# Exploring a minibinder against VPS37 C-terminal domain-containing protein

Target sequence: MTPRKEKALQALLVSRTRAEAAKVAGIAESTLRSYMQDSEFVDRYKQAFGDIVRDAARQAQQTLSPALSTLREIMEDKGEQAQARITAARSVLEYSLKLCEQTDILEQLRELEKWKMESEER

Starting binder sequence: SEELRAEIRARVAELEAEHPEKAAEVLAILREALRARGVEEVDEGGNELEAALDHFPPEQLQAVYRFVGFMLQ

Backbone model:
């Protein structure tokens, strides 16, 4: 995928029409139409769509939930060594901060503003 | 909004009529997404589109609308 095709893909994810997507991507509609005939481009668009509707970031958090439960049990276990409990507590704090960074609502709003020029309906 | 939901229904119906294999791909993607949320009614007896319309937030419904429009072409 070229940088130009990547830009067009991102425009398609946020535009209501091909004409709007072409305008956002800074390309001709005929160029965008040719990209839509490219199987690699279409496959990437299907994948990006699937990621959006699956909420891949939230799903990754849920997959890590058993790991967090294990760390919490170590943290709360009075019979564990103090260093093990401190290490577990620190891991939980670091993980929590990392998740806040990955799910930054401001970044989501910035992306929506960039691609929803027609914030149309919005 | 109800307008967006109605437009999604219309686009999916058109896609199913003109390109049923593409409609199946869309519904399969929705099914996986709904299962990831724990929406169990989408097992083999459930309606994936209606479940998505009920459970997806507006930004994901907009993504569905755009994607189906792309597939119609």
């Amino acid at each position: 995928m070229t940088p130009r095709k990547e830009k067009a893909l991102q425009a398609l994810l946020v535009s209501r029409t091909r004409a709007e997507a072409a305008k956002v991507a800074g390309i001709a509609e005929s160029t965008l139409r040719s990209y839509m005939q490219d199987s690699e481009f279409v496959d990437r668009y299907k994948q990006a769509f699937g990621d959006i509707v699956r909420d891949a970031a939230r799903q990754a958090q849920q997959t890590l939930s058993p790991a967090l439960s294990t760390l919490r049990e170590i943290m709360e276990d009075k019979g564990e060594q103090a260093q093990a409990r401190i290490t577990a507590a620190r891991s939980v704090l670091e993980y929590s901060l990392k998740l806040c960074e990955q799910t930054d609502i401001l970044e989501q709003l910035r992306e929506l503003e960039k691609w929803k020029m027609e914030s149309e309906e919005r | 909004s109800e307008e967006l939901r109605a437009e999604i229904r219309a686009r999916v119906a058109e896609l199913e009529a003109e390109h049923p294999e593409k409609a199946a791909e869309v519904l399969a993607i929705l099914r996986e997404a709904l299962r990831a949320r724990g929406v169990e009614e989408v097992d083999e007896g459930g309606n994936e589109l209606e479940a998505a319309l009920d459970h997806f937030p507006p930004e994901q419904l907009q993504a569905v609308y755009r994607f189906v429009g792309f597939m119609l072409q």

All structures and binding outcomes described here are computed predictions, not measurements.

## Variant 1: F70L

Q: Does F70L improve the starting binder's predicted binding?

A: Yes. In binder helix 5, F70 rests against target L12, M36 and Y45. With leucine, the binder shifts, keeping L12, trading M36 and Y45 for target R16, T17 and R18, and hydrogen-bonding to R18 through its backbone. Binder Q73 also gains a hydrogen bond to the R18 backbone. A smaller nonpolar side chain may fit this corner more easily. This variant becomes the template, the best design so far, on which further replacements are made.

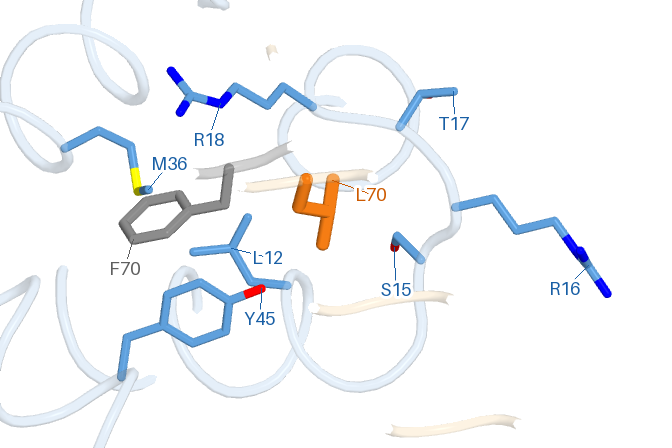
F70L, with the old side chain gray, the new one orange, and target residues including L12, R18, M36 and Y45 blue. Throughout, dashed lines are the polar contacts of just the one model drawn; the discussion ignores those that don't recur across predictions.

## Variant 2: L70I

Q: How would predicted binding shift if the binder took on L70I?

A: It would probably strengthen greatly. Isoleucine keeps the contacts with target L12, T17 and R18, including the backbone hydrogen bond, but exchanges R16 for Y45. Binder M71 now meets Y45 too. The two isomers are equal in size, so the gain plausibly comes from shape: isoleucine branches closer to the backbone. I70 enters the template.

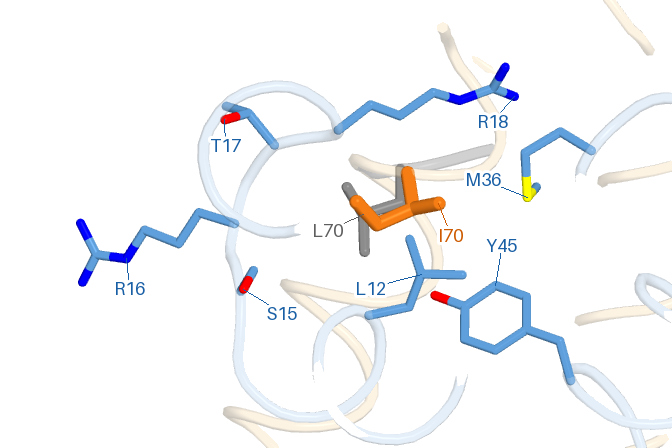
L70I among target L12, R16, T17, R18 and Y45.

## Variant 3: E32S + I70Q

Q: Is modelled binding gained or reduced with E32S + I70Q?

A: Sharply reduced. In binder helix 2, E32 forms a salt bridge with target R54, which serine only grazes. Q70 still touches target L12 and Y45 and adds a hydrogen bond to the S15 backbone, but puts a polar amide in fairly greasy surroundings. Either replacement could be responsible, and neither is kept.

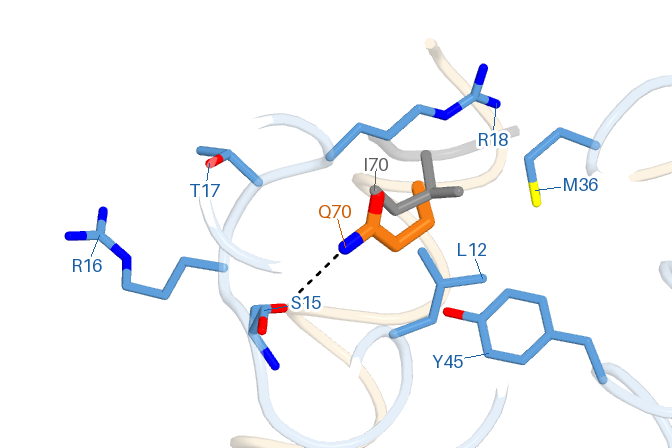
I70Q beside target L12, S15, R18 and Y45.

## Variant 4: P57G

Q: What is the predicted consequence of P57G for target engagement?

A: Probably no change. Neither proline nor the more flexible glycine makes lasting target contact from this binder loop. Elsewhere, binder A63 gains contact with target F49, while binder Q60 loses its hydrogen bond to the target I52 backbone. The template keeps P57.

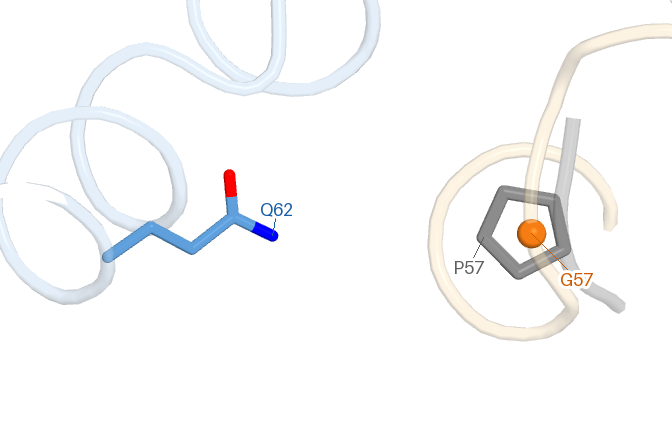
P57G with target Q62.

## Variant 5: F67Y

Q: Does F67Y improve computed binding?

A: No, it's roughly neutral. From binder helix 5, either ring lies against target Y45, K46 and F49, suggesting that the added hydroxyl is tolerated but contributes little. Binder K22 no longer sits near the similarly charged target R18, without evident benefit. F67 stays.

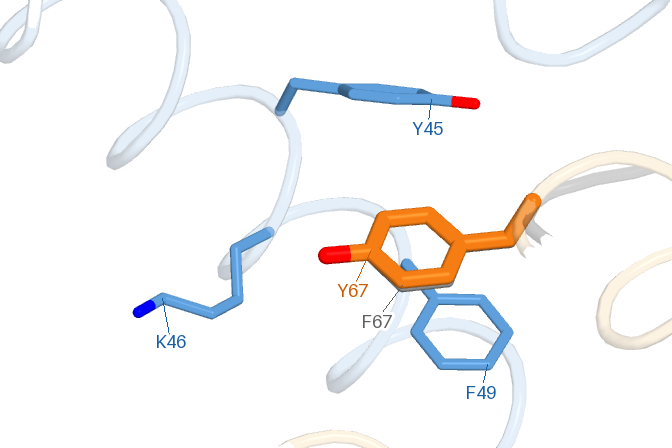
F67Y against target Y45, K46 and F49.

## Variant 6: F56I

Q: How would modelled binding shift with F56I?

A: It would likely weaken severely. F56 reaches from a binder loop to target V53. With isoleucine, the binder cannot be placed reliably, so its new contacts are unknown. Hydrophobicity alone seems insufficient here, and the ring's shape may matter. The template is unchanged.

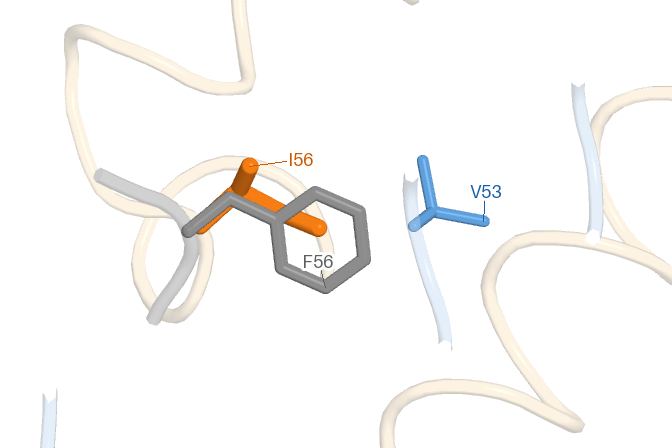
F56I near target V53, with the variant overlaid on the template's pose.

## Variant 7: E25Y + E32Q

Q: Is predicted binding gained or reduced with E25Y + E32Q?

A: Greatly reduced. In binder helix 2, E25 pairs with target K46 and E32 with target R54. Both replacements remove a negative charge, and no dependable binding arrangement emerges. Lost salt bridges are a plausible cause, though the effects cannot be separated. Both glutamates remain.

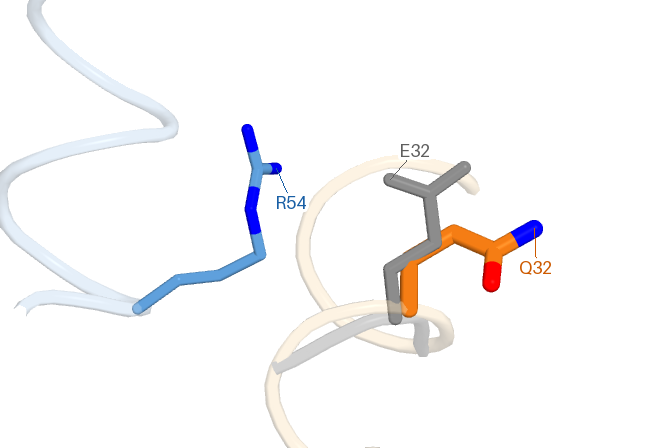
E32Q near target R54, with the variant overlaid on the template's pose.

## Variant 8: I29E + M71Y

Q: What is I29E + M71Y expected to do to target engagement?

A: Probably weaken it greatly. I29 in binder helix 2 leans on target F49. Glutamate keeps that contact, adds target G50 and forms a salt bridge with R54. In helix 5, Y71 touches target K46 where methionine touches Y45. The binder moves, and its R37 and R66 lose hydrogen bonds to the target backbone. The new salt bridge apparently cannot compensate, and the pair is dropped.

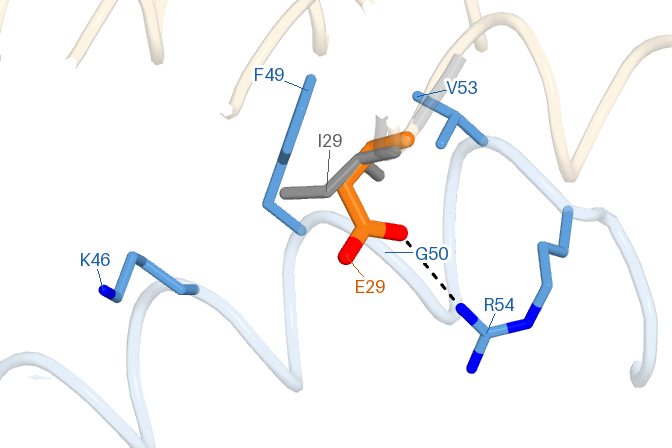
I29E among target F49, G50, V53 and R54.

## Variant 9: F56Y

Q: Does F56Y improve predicted binding?

A: No, it makes it much worse. The binder repositions, with its loop residue 56 leaving target V53 for L97 and C100. Binder R66 also loses its hydrogen bond to the target L13 backbone. The original site may accommodate a hydroxyl poorly, which, alongside F56I, suggests a specific preference for phenylalanine. F56 stays.

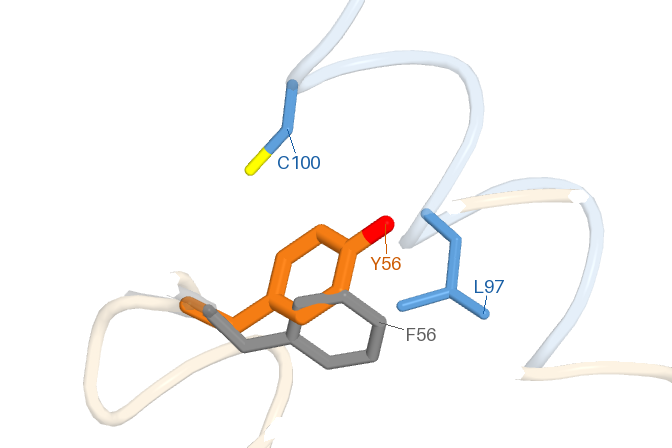
F56Y near target L97 and C100, with the old binder superimposed on the new pose.

## Variant 10: E32R + R37V

Q: How would computed binding shift if the binder took on E32R + R37V?

A: It would likely weaken a great deal. Both positions lie in binder helix 2. Reversing the charge at 32 removes the salt bridge to target R54 and leaves no stable contact. V37 touches target A57, but its side chain cannot reproduce arginine's hydrogen bond to the V53 backbone. Either loss may matter, and neither replacement is adopted.

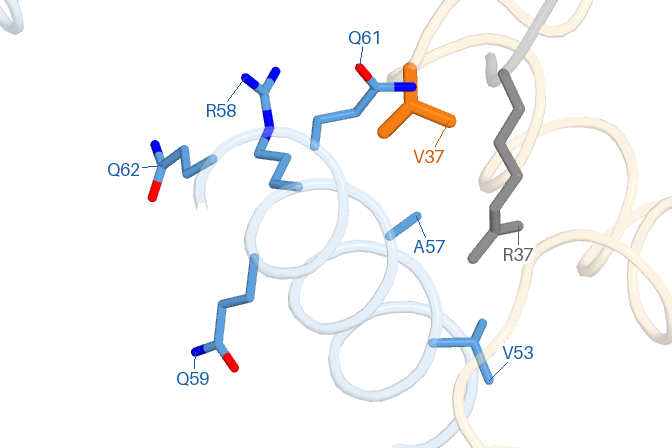
R37V with target V53, A57 and neighbouring residues.

## Variant 11: Y65L + Q73E

Q: Is predicted binding gained or reduced with Y65L + Q73E?

A: Gained. Y65 in binder helix 5 touches target R16, whereas leucine has no consistent partner. At the binder's tail, E73 keeps glutamine's contacts with target T17 and R18 and its hydrogen bond to the R18 backbone. The contacts do not explain the gain, although a negative charge may suit this arginine-bearing patch. Both replacements enter the template, their separate contributions unknown.

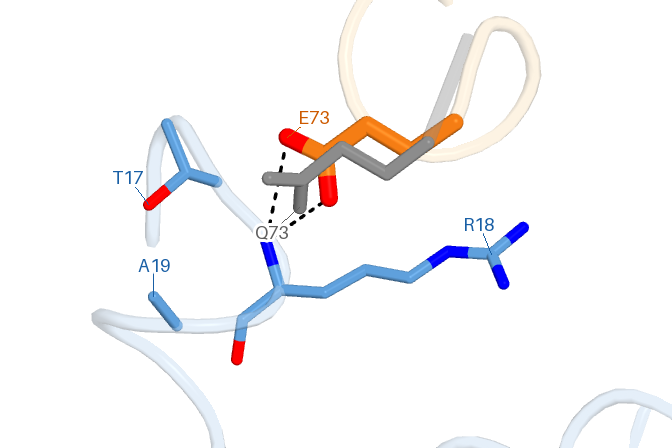
Q73E beside target T17, R18 and A19.

## Variant 12: F67S

Q: What is the modelled consequence of F67S for target engagement?

A: Probably far weaker engagement. Serine removes the binder ring that spans target Y45, K46 and F49, and the complex has no reliable predicted geometry. Since tyrosine is tolerated here, the position appears to need a large side chain, perhaps an aromatic one. F67 is retained.

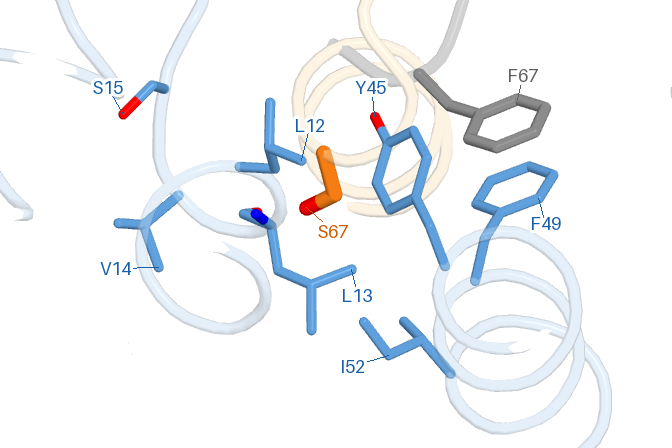
F67S near target L13, Y45, F49 and I52, with the variant overlaid on the template's pose.

## Variant 13: A33W

Q: Does A33W improve modelled binding?

A: No, it makes it far worse. The methyl group of A33 in binder helix 2 nestles against target V53 and R54. With tryptophan, the binder's placement is uncertain, plausibly because the large ring keeps the helices apart. The template keeps alanine.

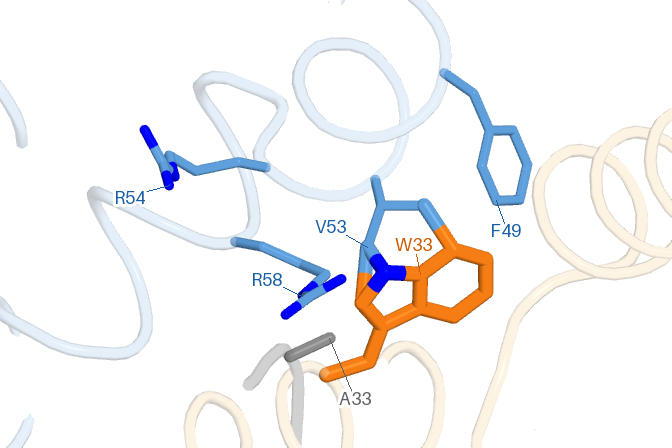
A33W with target F49, V53, R54 and R58.

## Variant 14: V64L + I70E

Q: How would predicted binding shift with V64L + I70E?

A: It would likely weaken sharply. In binder helix 5, position 64 still meets target F49. E70 forms a salt bridge with target R18 but also lies against L12, M36 and Y45, where sheltering a charge may be costly. The binder shifts, and its R66 leaves target L13, V14 and S15 for T17. The larger L64 could also contribute. Neither replacement is kept.

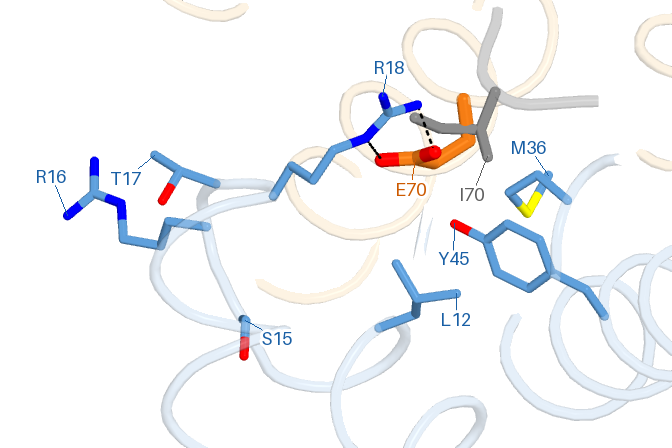
I70E among target L12, R18, M36 and Y45.

## Variant 15: A33V

Q: Is computed binding gained or reduced with A33V?

A: Heavily reduced. The binder settles differently, with residue 33 touching target L97 instead of V53 and R54. Binder Q60 loses its hold on target I52 and V53. Together with A33W, this suggests there is little room for even modest extra bulk. A33 remains.

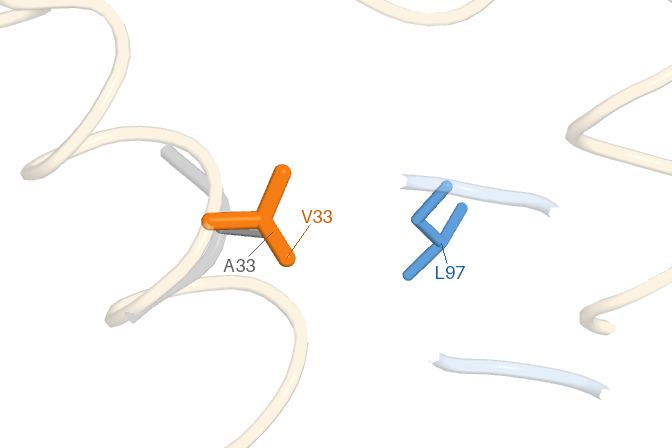
A33V near target L97, with the old binder superimposed on the new pose.

## Variant 16: V64A + E73R

Q: What is V64A + E73R predicted to do to target engagement?

A: Probably weaken it severely. Alanine trims the binder side chain that meets target F49, while arginine brings a positive charge to the tail position beside target R18. Poorer packing and repulsion are both plausible, but there is no trustworthy bound structure to inspect. The template stands.

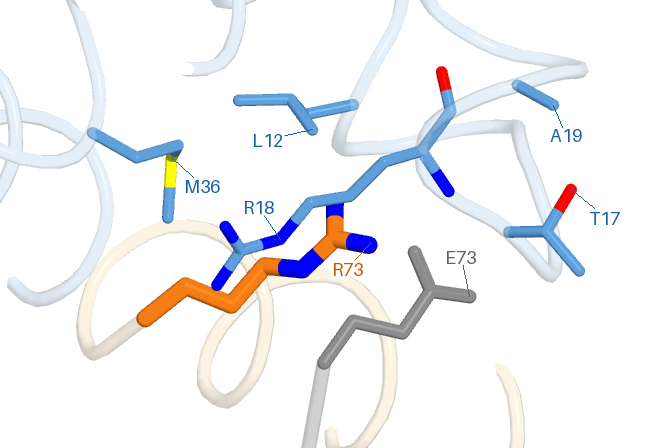
E73R near target T17, R18 and A19, with the variant overlaid on the template's pose.

## Variant 17: E32V

Q: Does E32V improve predicted binding?

A: No, it makes it much worse. In the current template, binder E32 has no persistent target contact, and valine makes none either, so contacts do not explain the result. Glutamate may supply longer-range attraction or support helix 2 better than valine does. E32 stays.

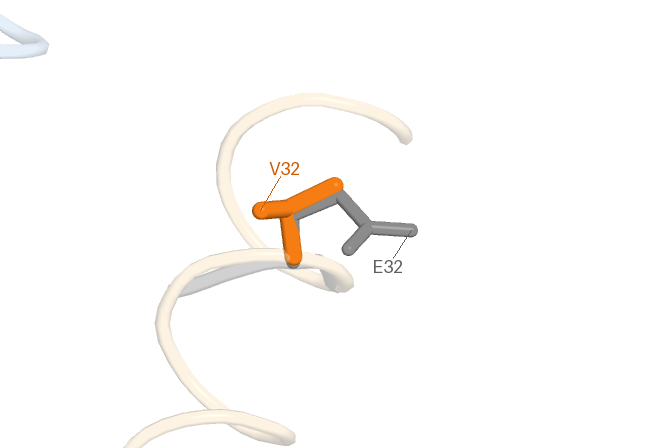
E32V, with the old binder superimposed on the new pose and no target residue near enough to draw.

## Variant 18: R37D + I70L

Q: How would modelled binding shift if the binder took on R37D + I70L?

A: It would likely weaken greatly. Aspartate's side chain cannot donate the hydrogen bond that binder R37 makes to the target V53 backbone. I70L reverses the earlier favorable replacement beside target L12 and Y45. No convincing bound arrangement is found, and R37D's share of the loss is unclear. Both are discarded.

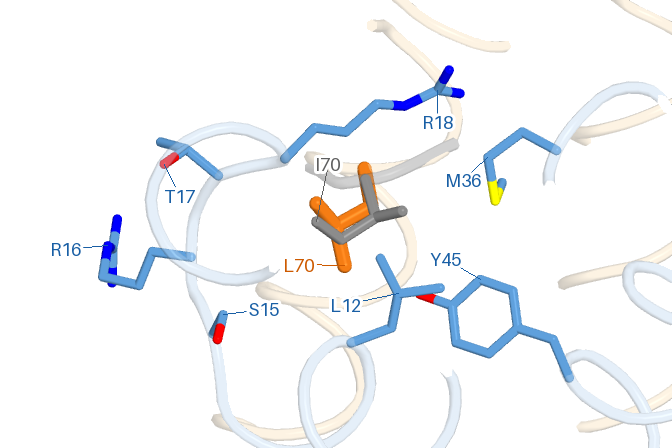
I70L among target L12, T17, R18 and Y45.

## The resulting design

The best design is variant 11, which carries Y65L + F70I + Q73E and is predicted to bind far better than the starting binder, with a confidently modelled interface.

Final binder sequence: SEELRAEIRARVAELEAEHPEKAAEVLAILREALRARGVEEVDEGGNELEAALDHFPPEQLQAVLRFVGIMLE

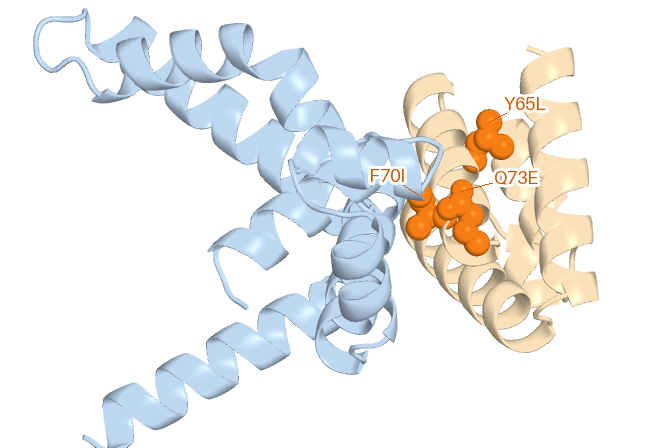
The final complex, with the target pale blue, the binder pale orange, and side chains that differ from the start as orange spheres.

## What this target wants from a binder

The predictions favor a closely fitted nonpolar core. Binder I29, V64 and F67 gather on target F49, binder A33 and F56 meet target V53, and binder I70 and M71 meet target Y45. Single replacements give the clearest preferences: isoleucine over leucine or phenylalanine at 70, phenylalanine or tyrosine at 67, phenylalanine at 56, and a small alanine at 33.

Around that core, the favored design uses binder R37, Q60, R66 and E73 to hydrogen-bond with the target backbone, and binder E25 to pair with target K46. Glutamate is also preferred at binder position 32, even without a lasting contact. Binder L65 and E73 are supported only as a pair.

The predictions argue against added bulk at 33, isoleucine or tyrosine at 56, and serine at 67. Less certainly, because the evidence comes from combined replacements, they discourage polar or charged side chains at 29 and 70, loss of the charges at 25 and 37, and a positive charge at 73. They favor preserving the core's fit over adding a salt bridge at its expense.